# Mutational analysis of a minibinder against a Bacillus DUF4176 protein

The target was a DUF4176 domain-containing protein from Bacillus.

Target sequence: MNEDLKKKLKALAMEKVEKITGSLDKEKQIEFGFMIKDFFDLFLEDLSVLQDLYRAYKKYIPSLALHTHHGELFYQNEMDVYTIQFLEKKFSVHEEAYADLLAYSIEMMRDVLPLGSVVELDPTYFNLEQQGESPVKIVITGRFIAQKGYNAYFPYTGIVYPVGLMKPGAQIHFTPSLIKKVIHHGFKDETEEAYQFLIKKEFILDKEMKSIEFSDADMKKLQEERSVIKEGDRNGIIR

Starting minibinder sequence: MVAFIIIIEDEEGGEVELILYIHDAFDGKLLKKKTYYVDKNSPKYEEELDEAYREIFDEIEETNKKL

Co-folded model of the target and the binder:
């Protein structure tokens, strides 16, 4: 990712961080709002740190210590309140805000493979343990594959190498976690960089979509239903 | 979780098979495998394909809800 695109995407990510922070209770905003922004201003470019913190949350790990370029970082989960300590600062947020802050930041800041990239898929997911066969290779033909009415997307789709679009043939929608190795990086110029900025802005920032690897669509539905009920909605029965 | 969809079109292009795989992200265990068929020659092909995708996304949400 070139530095100009990275700077633009960091600005979009910070805009989302500020939006999520602004939706917190006013007491939480006053107490932690500045520290949340400081944290992401420092760590948005440390993708591995963000991924480790998200992974700890998904594994329900009670605590974690990380050695980072900016010093020691401490994560703690106590009754679905997530606390991050860094540089003698700290903030605490509930699960929903924690997950959103990390997922949107990771999706905004991670690399996206250009069209025509070739990847080797992880054989673990294809029950190839009984075989000494060559791994499946995919030519990437599309990114951000979404279904109308859902807030989830697949980051990639591609066709099986070498058959391609011949019939019979196969296509696969998948996440970066399925990629074992990038064999070939596709063509990339200023048009691809502009497209990546625009499509990330549309899907991640504007439409508030998440990759299925981070998707908590059930939780988003439940949050909306809970919010309606808790805010005094008198309908009585919600899904 | 780790989900992916394999889409297979038969040699004559008459049937589209969609196979949803859902794995646990931490141990790699297969949690669900479900197959959907759509007739490409159907006059309602686009609607049937859209419905298959909706069922797939519903299944992903349902599996994510169960942990």
């Amino acid at each position: 990712m070139n530095e100009d695109l990275k700077k633009k995407l960091k600005a979009l990510a910070m805009e989302k961080v500020e939006k999520i922070t602004g939706s917190l209770d006013k007491e939480k905003q006053i107490e932690f709002g500045f520290m949340i922004k400081d944290f992401f201003d420092l760590f948005l470019e440390d993708l591995s740190v963000l991924q480790d913190l998200y992974r700890a949350y998904k594994k329900y790990i009670p605590s974690l210590a990380l050695h980072t370029h900016h010093g020691e970082l401490f994560y703690q989960n106590e009754m679905d309140v997530y606390t991050i300590q860094f540089l003698e600062k700290k903030f605490s947020v509930h699960e929903e805000a924690y997950a959103d802050l990390l997922a949107y930041s990771i999706e905004m800041m991670r690399d996206v493979l250009p069209l025509g990239s070739v990847v080797e898929l992880d054989p673990t997911y294809f029950n190839l343990e009984q075989q000494g066969e060559s791994p499946v290779k995919i030519v990437i033909t599309g990114r951000f594959i979404a279904q109308k009415g859902y807030n989830a997307y697949f980051p990639y789709t591609g066709i099986v190498y070498p058959v391609g679009l011949m019939k019979p043939g196969a296509q696969i929608h998948f996440t970066p976690s399925l990629i074992k190795k990038v064999i070939h990086h596709g063509f990339k110029d200023e048009t691809e960089e502009a497209y990546q900025f625009l499509i990330k802005k549309e899907f991640i920032l504007d439409k508030e979509m998440k990759s299925i690897e981070f998707s908590d669509a059930d939780m988003k539905k439940l949050q909306e239903e809970r919010s309606v009920i808790k805010e005094g909605d008198r309908n009585g029965i919600i899904r | 979780m780790v989900a992916f969809i394999i889409i297979i079109e038969d040699e004559e292009g008459g049937e589209v098979e969609l196979i949803l795989y859902i794995h646990d992200a931490f141990d790699g265990k297969l949690l669900k495998k479900k197959t959907y068929y759509v007739d490409k020659n159907s006059p309602k092909y686009e609607e049937e394909l859209d419905e298959a995708y909706r069922e797939i996304f519903d299944e992903i949400e349902e599996t994510n809800k169960k942990l």

All structures were computed rather than measured, so every effect on binding is a prediction.

## Step 1. p.Met1Asp + p.Ile7His + p.Tyr53Asn

In the predictions, p.Met1Asp + p.Ile7His + p.Tyr53Asn seemed to hurt binding severely. Binder Ile7, in the first strand, had formed a backbone hydrogen bond with target Gln171 and packed against target His173, to which the binder's helical Tyr53 was hydrogen-bonded. Binder Met1 had been peripheral. The variant could not be placed reliably, so damage around His173 was only a plausible explanation. The starting design remained the template.

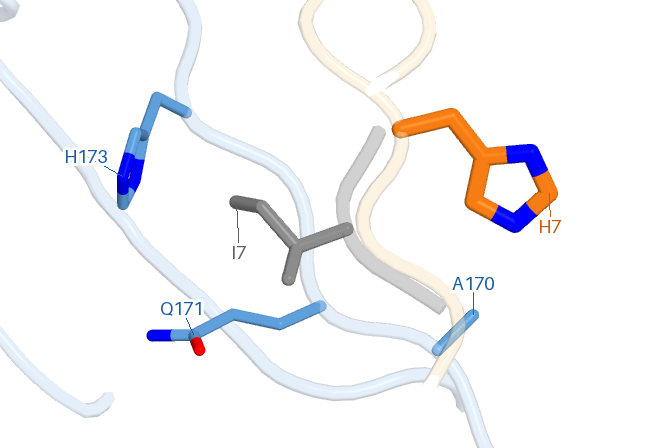
p.Ile7His overlaid on the earlier pose, with the old side chain gray, the new one orange, and target Ala170, Gln171 and His173 blue. Dashes in these pictures mark polar contacts in a single prediction; the text counts only contacts that most of the models share.

## Step 2. p.Ala3Pro + p.Glu9Asp + p.Glu48Gln

The predicted effect of p.Ala3Pro + p.Glu9Asp + p.Glu48Gln on binding was favorable. The pose shifted, and binder Pro3 packed against target Phe154 and Ile212, which alanine had only grazed. Binder Asp9 preserved the salt bridge to target Lys167, while position 48 made no lasting contact. Better hydrophobic packing may have helped, although no mutation was tested alone. This variant became the template.

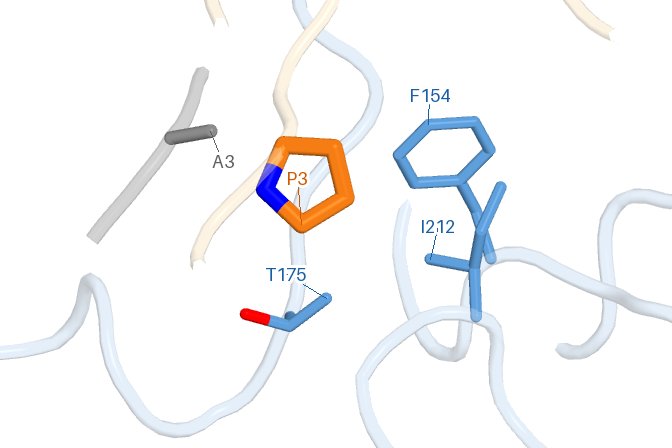
p.Ala3Pro beside target Phe154, Thr175 and Ile212.

## Step 3. p.Lys32Ala

Predicted binding after p.Lys32Ala was on par with that of the template. Although the pose moved, neither lysine nor alanine at this site in the binder's third strand engaged the target consistently. The mutation was not kept.

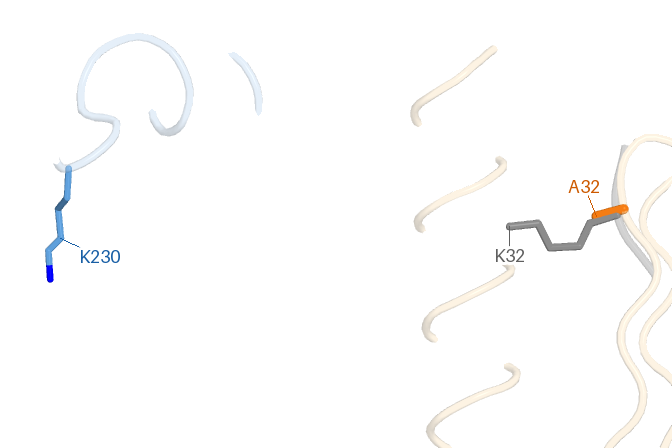
p.Lys32Ala shown with target Lys230.

## Step 4. p.Phe57Leu

The p.Phe57Leu variant was predicted to associate far less readily than the template. From the binder's helix, Phe57 had lain against target Gln147, Tyr150, Ala152, Phe154 and Ile212; leucine retained only Tyr150. The pose shifted, separating binder Pro3 from target Phe154 and breaking the backbone hydrogen bond between binder Arg54 and target Tyr150. Leucine is also hydrophobic, so this site probably needed the size and flat face of the ring. The template was retained.

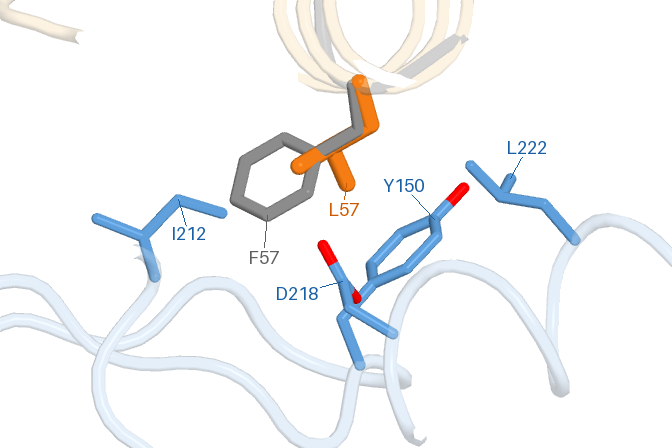
p.Phe57Leu with target Tyr150, Ile212, Asp218 and Leu222, the old binder overlaid on the new pose.

## Step 5. p.Glu15Asp

The mutation p.Glu15Asp tended to leave computed binding alone. It shortened an acidic side chain in the binder's second strand that had no stable target partner before or after. The pose shifted, and the mutation was not adopted.

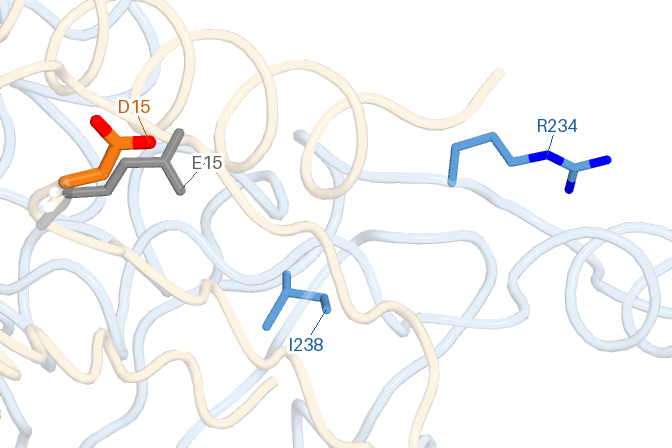
p.Glu15Asp shown with target Arg234 and Ile238.

## Step 6. p.Lys33Thr + p.Asp50Thr + p.Phe57Asn

Grafting p.Lys33Thr + p.Asp50Thr + p.Phe57Asn onto the template greatly loosened its predicted grip. In an altered pose, binder Asn57 packed only against target Tyr150. Binder position 50 exchanged a hydrogen bond to target Gln147 for packing against target Lys148, and position 33 stayed out of contact. Given step 4, losing the aromatic ring was probably a major cause. The variant was discarded.

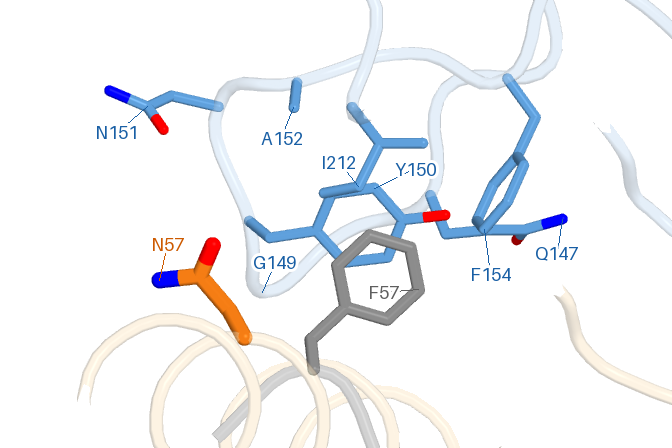
p.Phe57Asn with target Gln147, Tyr150, Ala152, Phe154 and Ile212.

## Step 7. p.Ile7Phe + p.Glu61Lys + p.Leu67Met

The combination p.Ile7Phe + p.Glu61Lys + p.Leu67Met seemed to hurt modelled binding. Binder Phe7 kept the backbone bond to target Gln171 but lost isoleucine's packing against target His173. Charge reversal at binder position 61 reduced contact with target Tyr150, and the binder's terminal Met67 only brushed the target. Either packing loss could have contributed, and the template was unchanged.

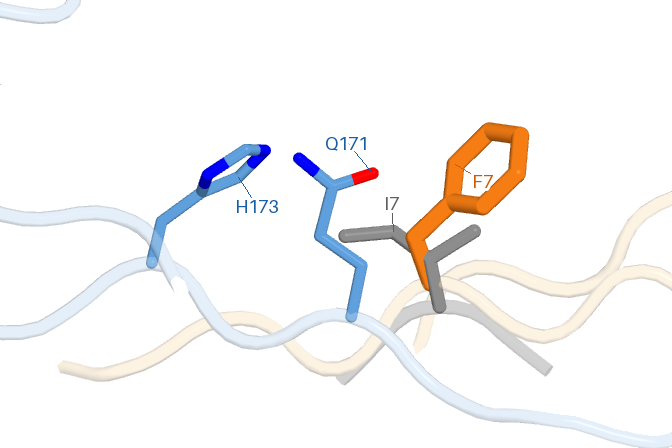
p.Ile7Phe beside target Gln171 and His173.

## Step 8. p.Gly28Lys

The computed effect of p.Gly28Lys on binding was favorable. Glycine in this binder loop had scarcely reached target Tyr125. Lysine packed against target Thr124 and Tyr125 and formed a salt bridge with target Asp122. Its long aliphatic stem and positive tip apparently suited an aromatic surface with an acid nearby. The mutation entered the template.

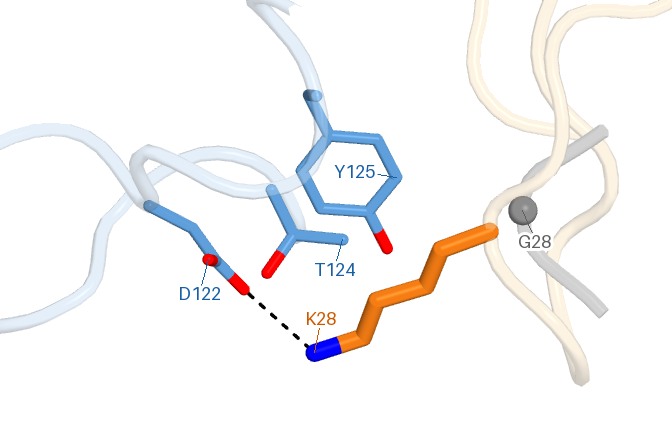
p.Gly28Lys beside target Asp122, Thr124 and Tyr125.

## Step 9. p.Arg54Lys

Binding after p.Arg54Lys was expected to match that of the template. Like arginine, lysine in the binder's helix packed against target Gln147 and Tyr150 and kept the backbone hydrogen bond to the latter. The guanidinium group therefore appeared dispensable, but the template kept arginine.

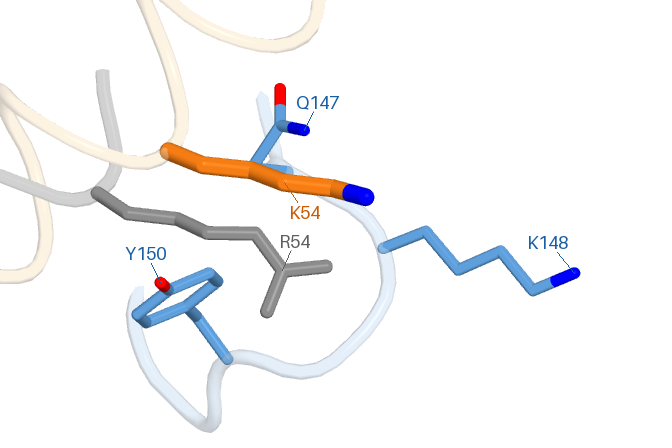
p.Arg54Lys with target Gln147, Lys148 and Tyr150.

## Step 10. p.Ile6Arg + p.Lys28Gln + p.Asp50Trp

The p.Ile6Arg + p.Lys28Gln + p.Asp50Trp variant was modelled as associating much less readily than the template. Binder Arg6 still touched target Ile172, but brought a charge to a hydrophobic contact. Binder Gln28 kept its packing without the salt bridge to target Asp122, and binder Trp50 lay against target Tyr150 instead of bonding to target Gln147. The pose moved, and binder Asp9 lost target Lys167. These liabilities could not be separated, and none of the mutations was kept.

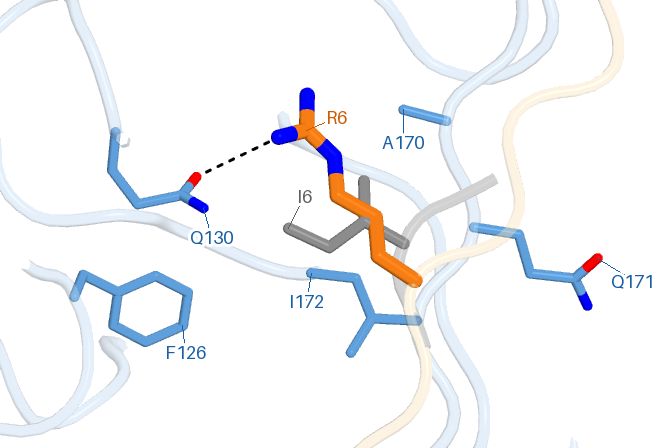
p.Ile6Arg with target Phe126, Gln130, Ala170, Gln171 and Ile172.

## Step 11. p.Ala25Leu

The mutation p.Ala25Leu tended to make no difference to predicted binding. Alanine in this binder loop had skimmed target Tyr125, and leucine merely skimmed target Ser177. The added bulk found no substantial packing and was not carried forward.

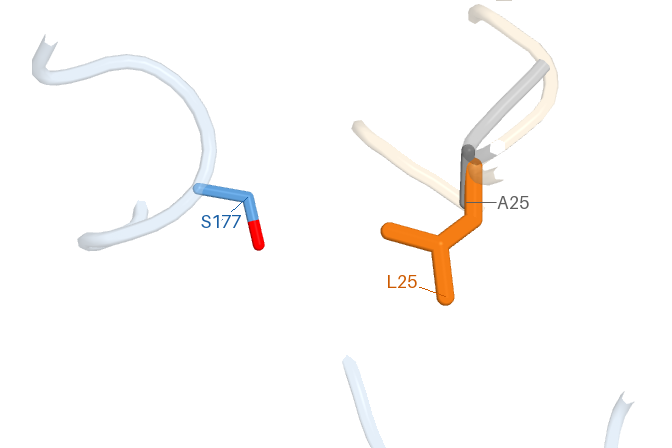
p.Ala25Leu near target Ser177.

## Step 12. p.Ala25Glu + p.Lys44Asp + p.Arg54Ser

Adding p.Ala25Glu + p.Lys44Asp + p.Arg54Ser to the template improved its predicted grip. Binder Glu25 formed a salt bridge with target Lys58, which leucine could not have done. Binder Ser54 kept the packing and backbone bond with target Tyr150 and hydrogen-bonded to target Gln147, with which binder Asp50 gained a backbone bond. Binder position 44 remained uninvolved at the interface. The new polar contacts plausibly explained the gain, though their shares were unknown. This variant became the template.

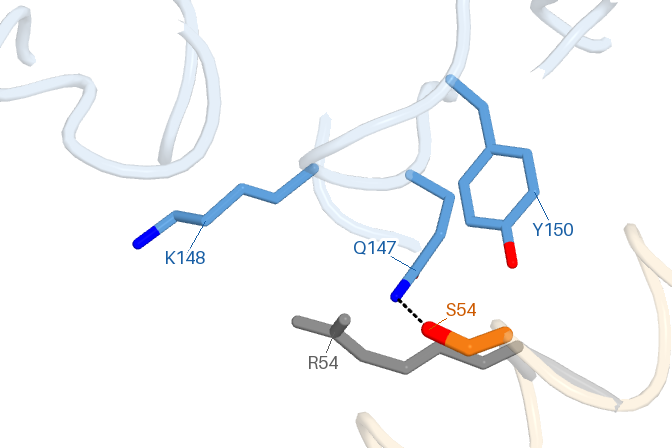
p.Arg54Ser with target Gln147, Lys148 and Tyr150.

## Step 13. p.Glu11Asp

The mutation p.Glu11Asp seemed not to matter for computed binding. Both acids at this binder loop position rested against target Lys167, suggesting that the shorter side chain was sufficient. The template retained Glu11.

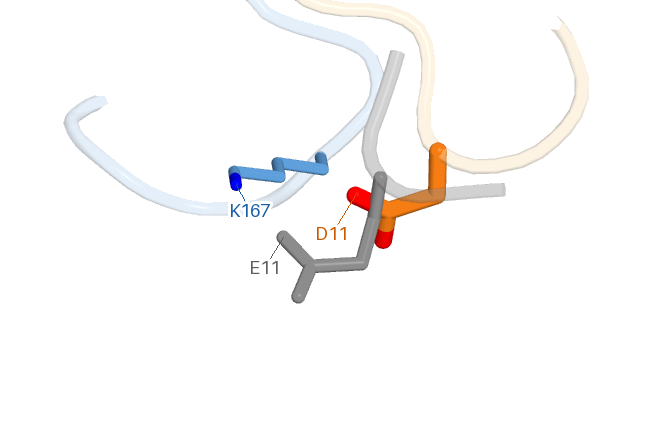
p.Glu11Asp beside target Lys167.

## Step 14. p.Ile5Val + p.Asp50Pro + p.Asn64Thr

The modelled effect of p.Ile5Val + p.Asp50Pro + p.Asn64Thr on binding was detrimental. Despite a shifted pose, binder Val5 preserved the contacts with target Phe154 and His173. Binder Pro50 kept only the backbone bond to target Gln147 and may have strained the helix. Binder Thr64 packed against target Ser215 and Asp216 but lost asparagine's hydrogen bond to the Ser215 backbone. The missing bonds were a possible cause, and the variant was set aside.

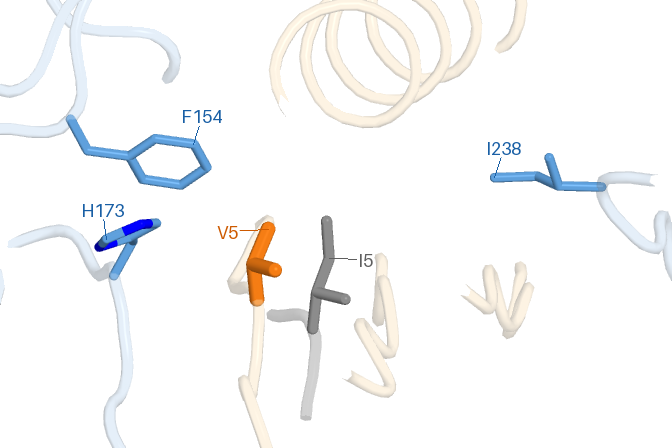
p.Ile5Val with target Phe154, His173 and Ile238.

## Step 15. p.Val2Leu + p.Ile5Leu + p.Asp58Glu

Predicted binding after p.Val2Leu + p.Ile5Leu + p.Asp58Glu was far worse than that of the template. Although the mutations were conservative, the binder's first strand relocated. Its residue 2 moved from target Tyr125 to Glu213, and its Leu5 lost the backbone pairing with target His173, occupying the patch that binder Phe4 had covered. Binder Glu58 lost aspartate's hydrogen bond and packing with target Tyr150. The β-branched valine and isoleucine may have stabilized the original strand, but this was not isolated. The template stood.

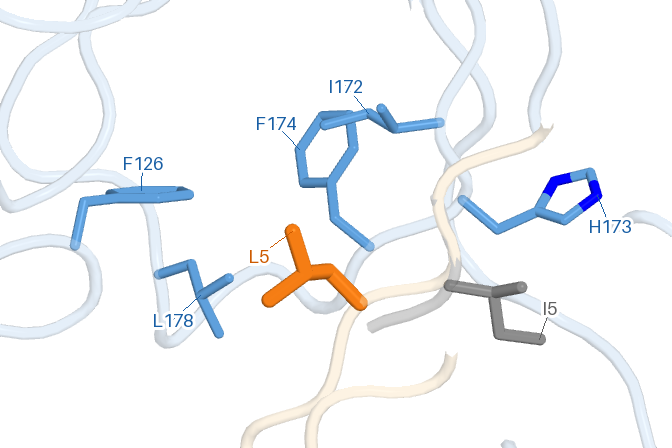
p.Ile5Leu with target Phe126, Ile172, His173, Phe174 and Leu178, the old binder overlaid on the new pose.

## Step 16. p.Glu46Ala + p.Ile60Asn + p.Asn64Val

The set p.Glu46Ala + p.Ile60Asn + p.Asn64Val tended to worsen computed binding. Polar Asn60 in the binder kept contact with target Ile212 but lost target Phe154. Binder Val64 gave up the bond to the target Ser215 backbone and lay against target Lys220 and Lys221. Binder position 46 had no persistent contact, so mismatched polarity at 60, 64 or both was the likelier cause. The mutations were dropped.

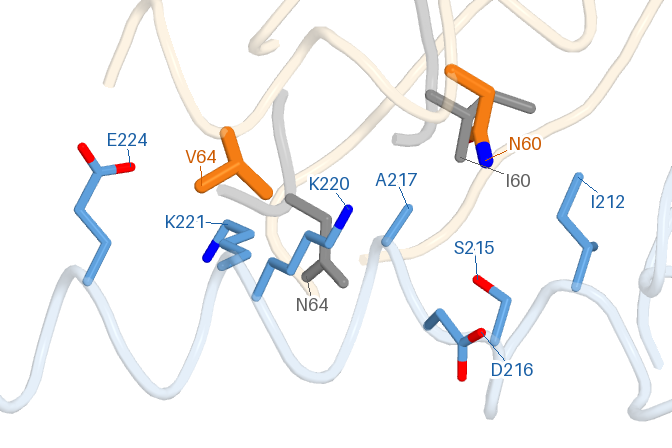
p.Asn64Val and p.Ile60Asn with target Ile212, Ser215, Lys220 and Lys221.

## Step 17. p.Phe4Leu + p.Ile7Tyr + p.Asp9Ala

Introducing p.Phe4Leu + p.Ile7Tyr + p.Asp9Ala sharply weakened the template's predicted hold. Binder Phe4 had covered target Tyr125, Phe126, Ile172, Phe174 and Leu178, whereas Leu4 sat against target Thr175 and Ile212 in a displaced pose. Binder Tyr7 lost the backbone pairing with target Gln171, and binder Ala9 could not form the salt bridge to target Lys167. The strand appeared to have lost several anchors at once, and the template was retained.

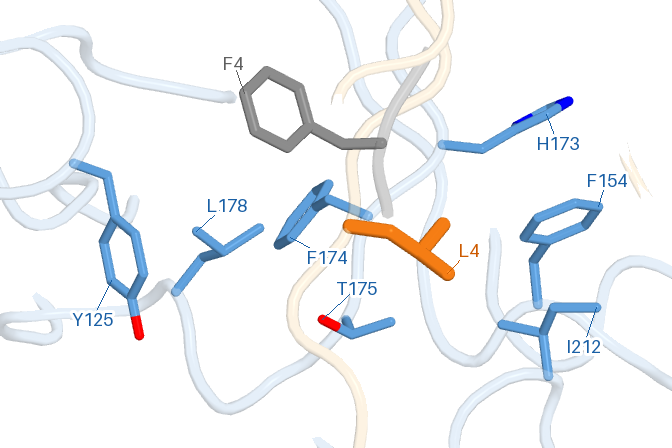
p.Phe4Leu with target Tyr125, Phe174, Thr175, Leu178 and Ile212.

## Step 18. p.Glu46Gly + p.Ser54Ile + p.Phe57Val

The combination p.Glu46Gly + p.Ser54Ile + p.Phe57Val seemed to hurt predicted binding greatly. Binder Val57 no longer reached target Ala152, Phe154 or Ile212. Binder Ile54 lost serine's hydrogen bonds, and binder Asp50 lost its bonds to target Gln147. Binder Gly46 made no stable contact but may have destabilized the helix. The result agreed with the earlier replacements of Phe57, and the variant was not adopted.

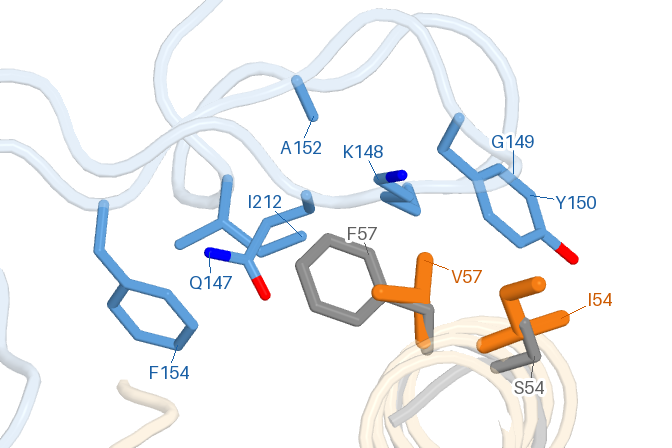
p.Phe57Val and p.Ser54Ile with target Gln147, Tyr150, Ala152, Phe154 and Ile212.

## Final design and preferences of the target

The best design was the template from step 12, predicted to bind far better than the start. It carried p.Ala3Pro + p.Glu9Asp + p.Ala25Glu + p.Gly28Lys + p.Lys44Asp + p.Glu48Gln + p.Arg54Ser.

Final sequence: MVPFIIIIDDEEGGEVELILYIHDEFDKKLLKKKTYYVDKNSPDYEEQLDEAYSEIFDEIEETNKKL

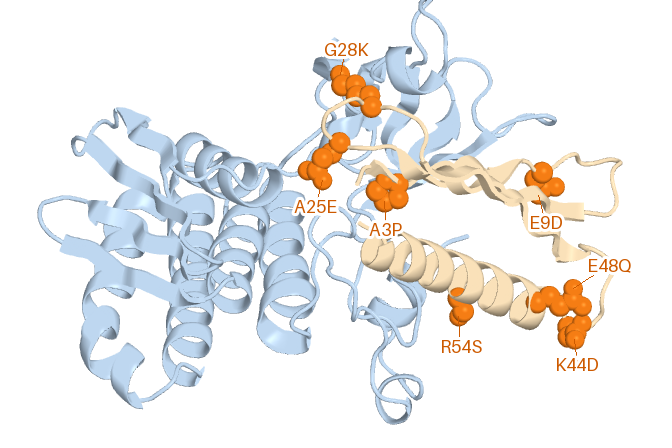
The final complex, with the target pale blue, the binder pale orange and side chains that differ from the start as orange spheres.

The predictions favored a hydrophobic binder strand paired through its backbone with target Gln171 and His173. This strand placed Pro3 against target Ile212 and Phe4 on the patch around target Phe126 and Phe174, with β-branched residues at positions 2, 5, 6 and 7. On the binder's helix, the clearest preference was for aromatic Phe57 against target Tyr150, Phe154 and Ile212. It was accompanied by hydrophobic Ile60 and the hydrogen-bonding Asp50, Tyr53, Ser54, Asp58 and Asn64.

In the binder's loops, the predictions favored complementary charges: Lys28 for target Asp122, Glu25 for target Lys58 and an acid at position 9 for target Lys167. Of these, only Lys28 was shown to help on its own. The predictions most clearly disfavored a smaller, nonaromatic residue at binder position 57. On the weaker evidence of combined mutations, they also disfavored shrinking binder Phe4, placing leucine at 2 and 5, a charge at 6, a ring at 7 or a polar residue at 60, and removing the helix's hydrogen bonds to the target.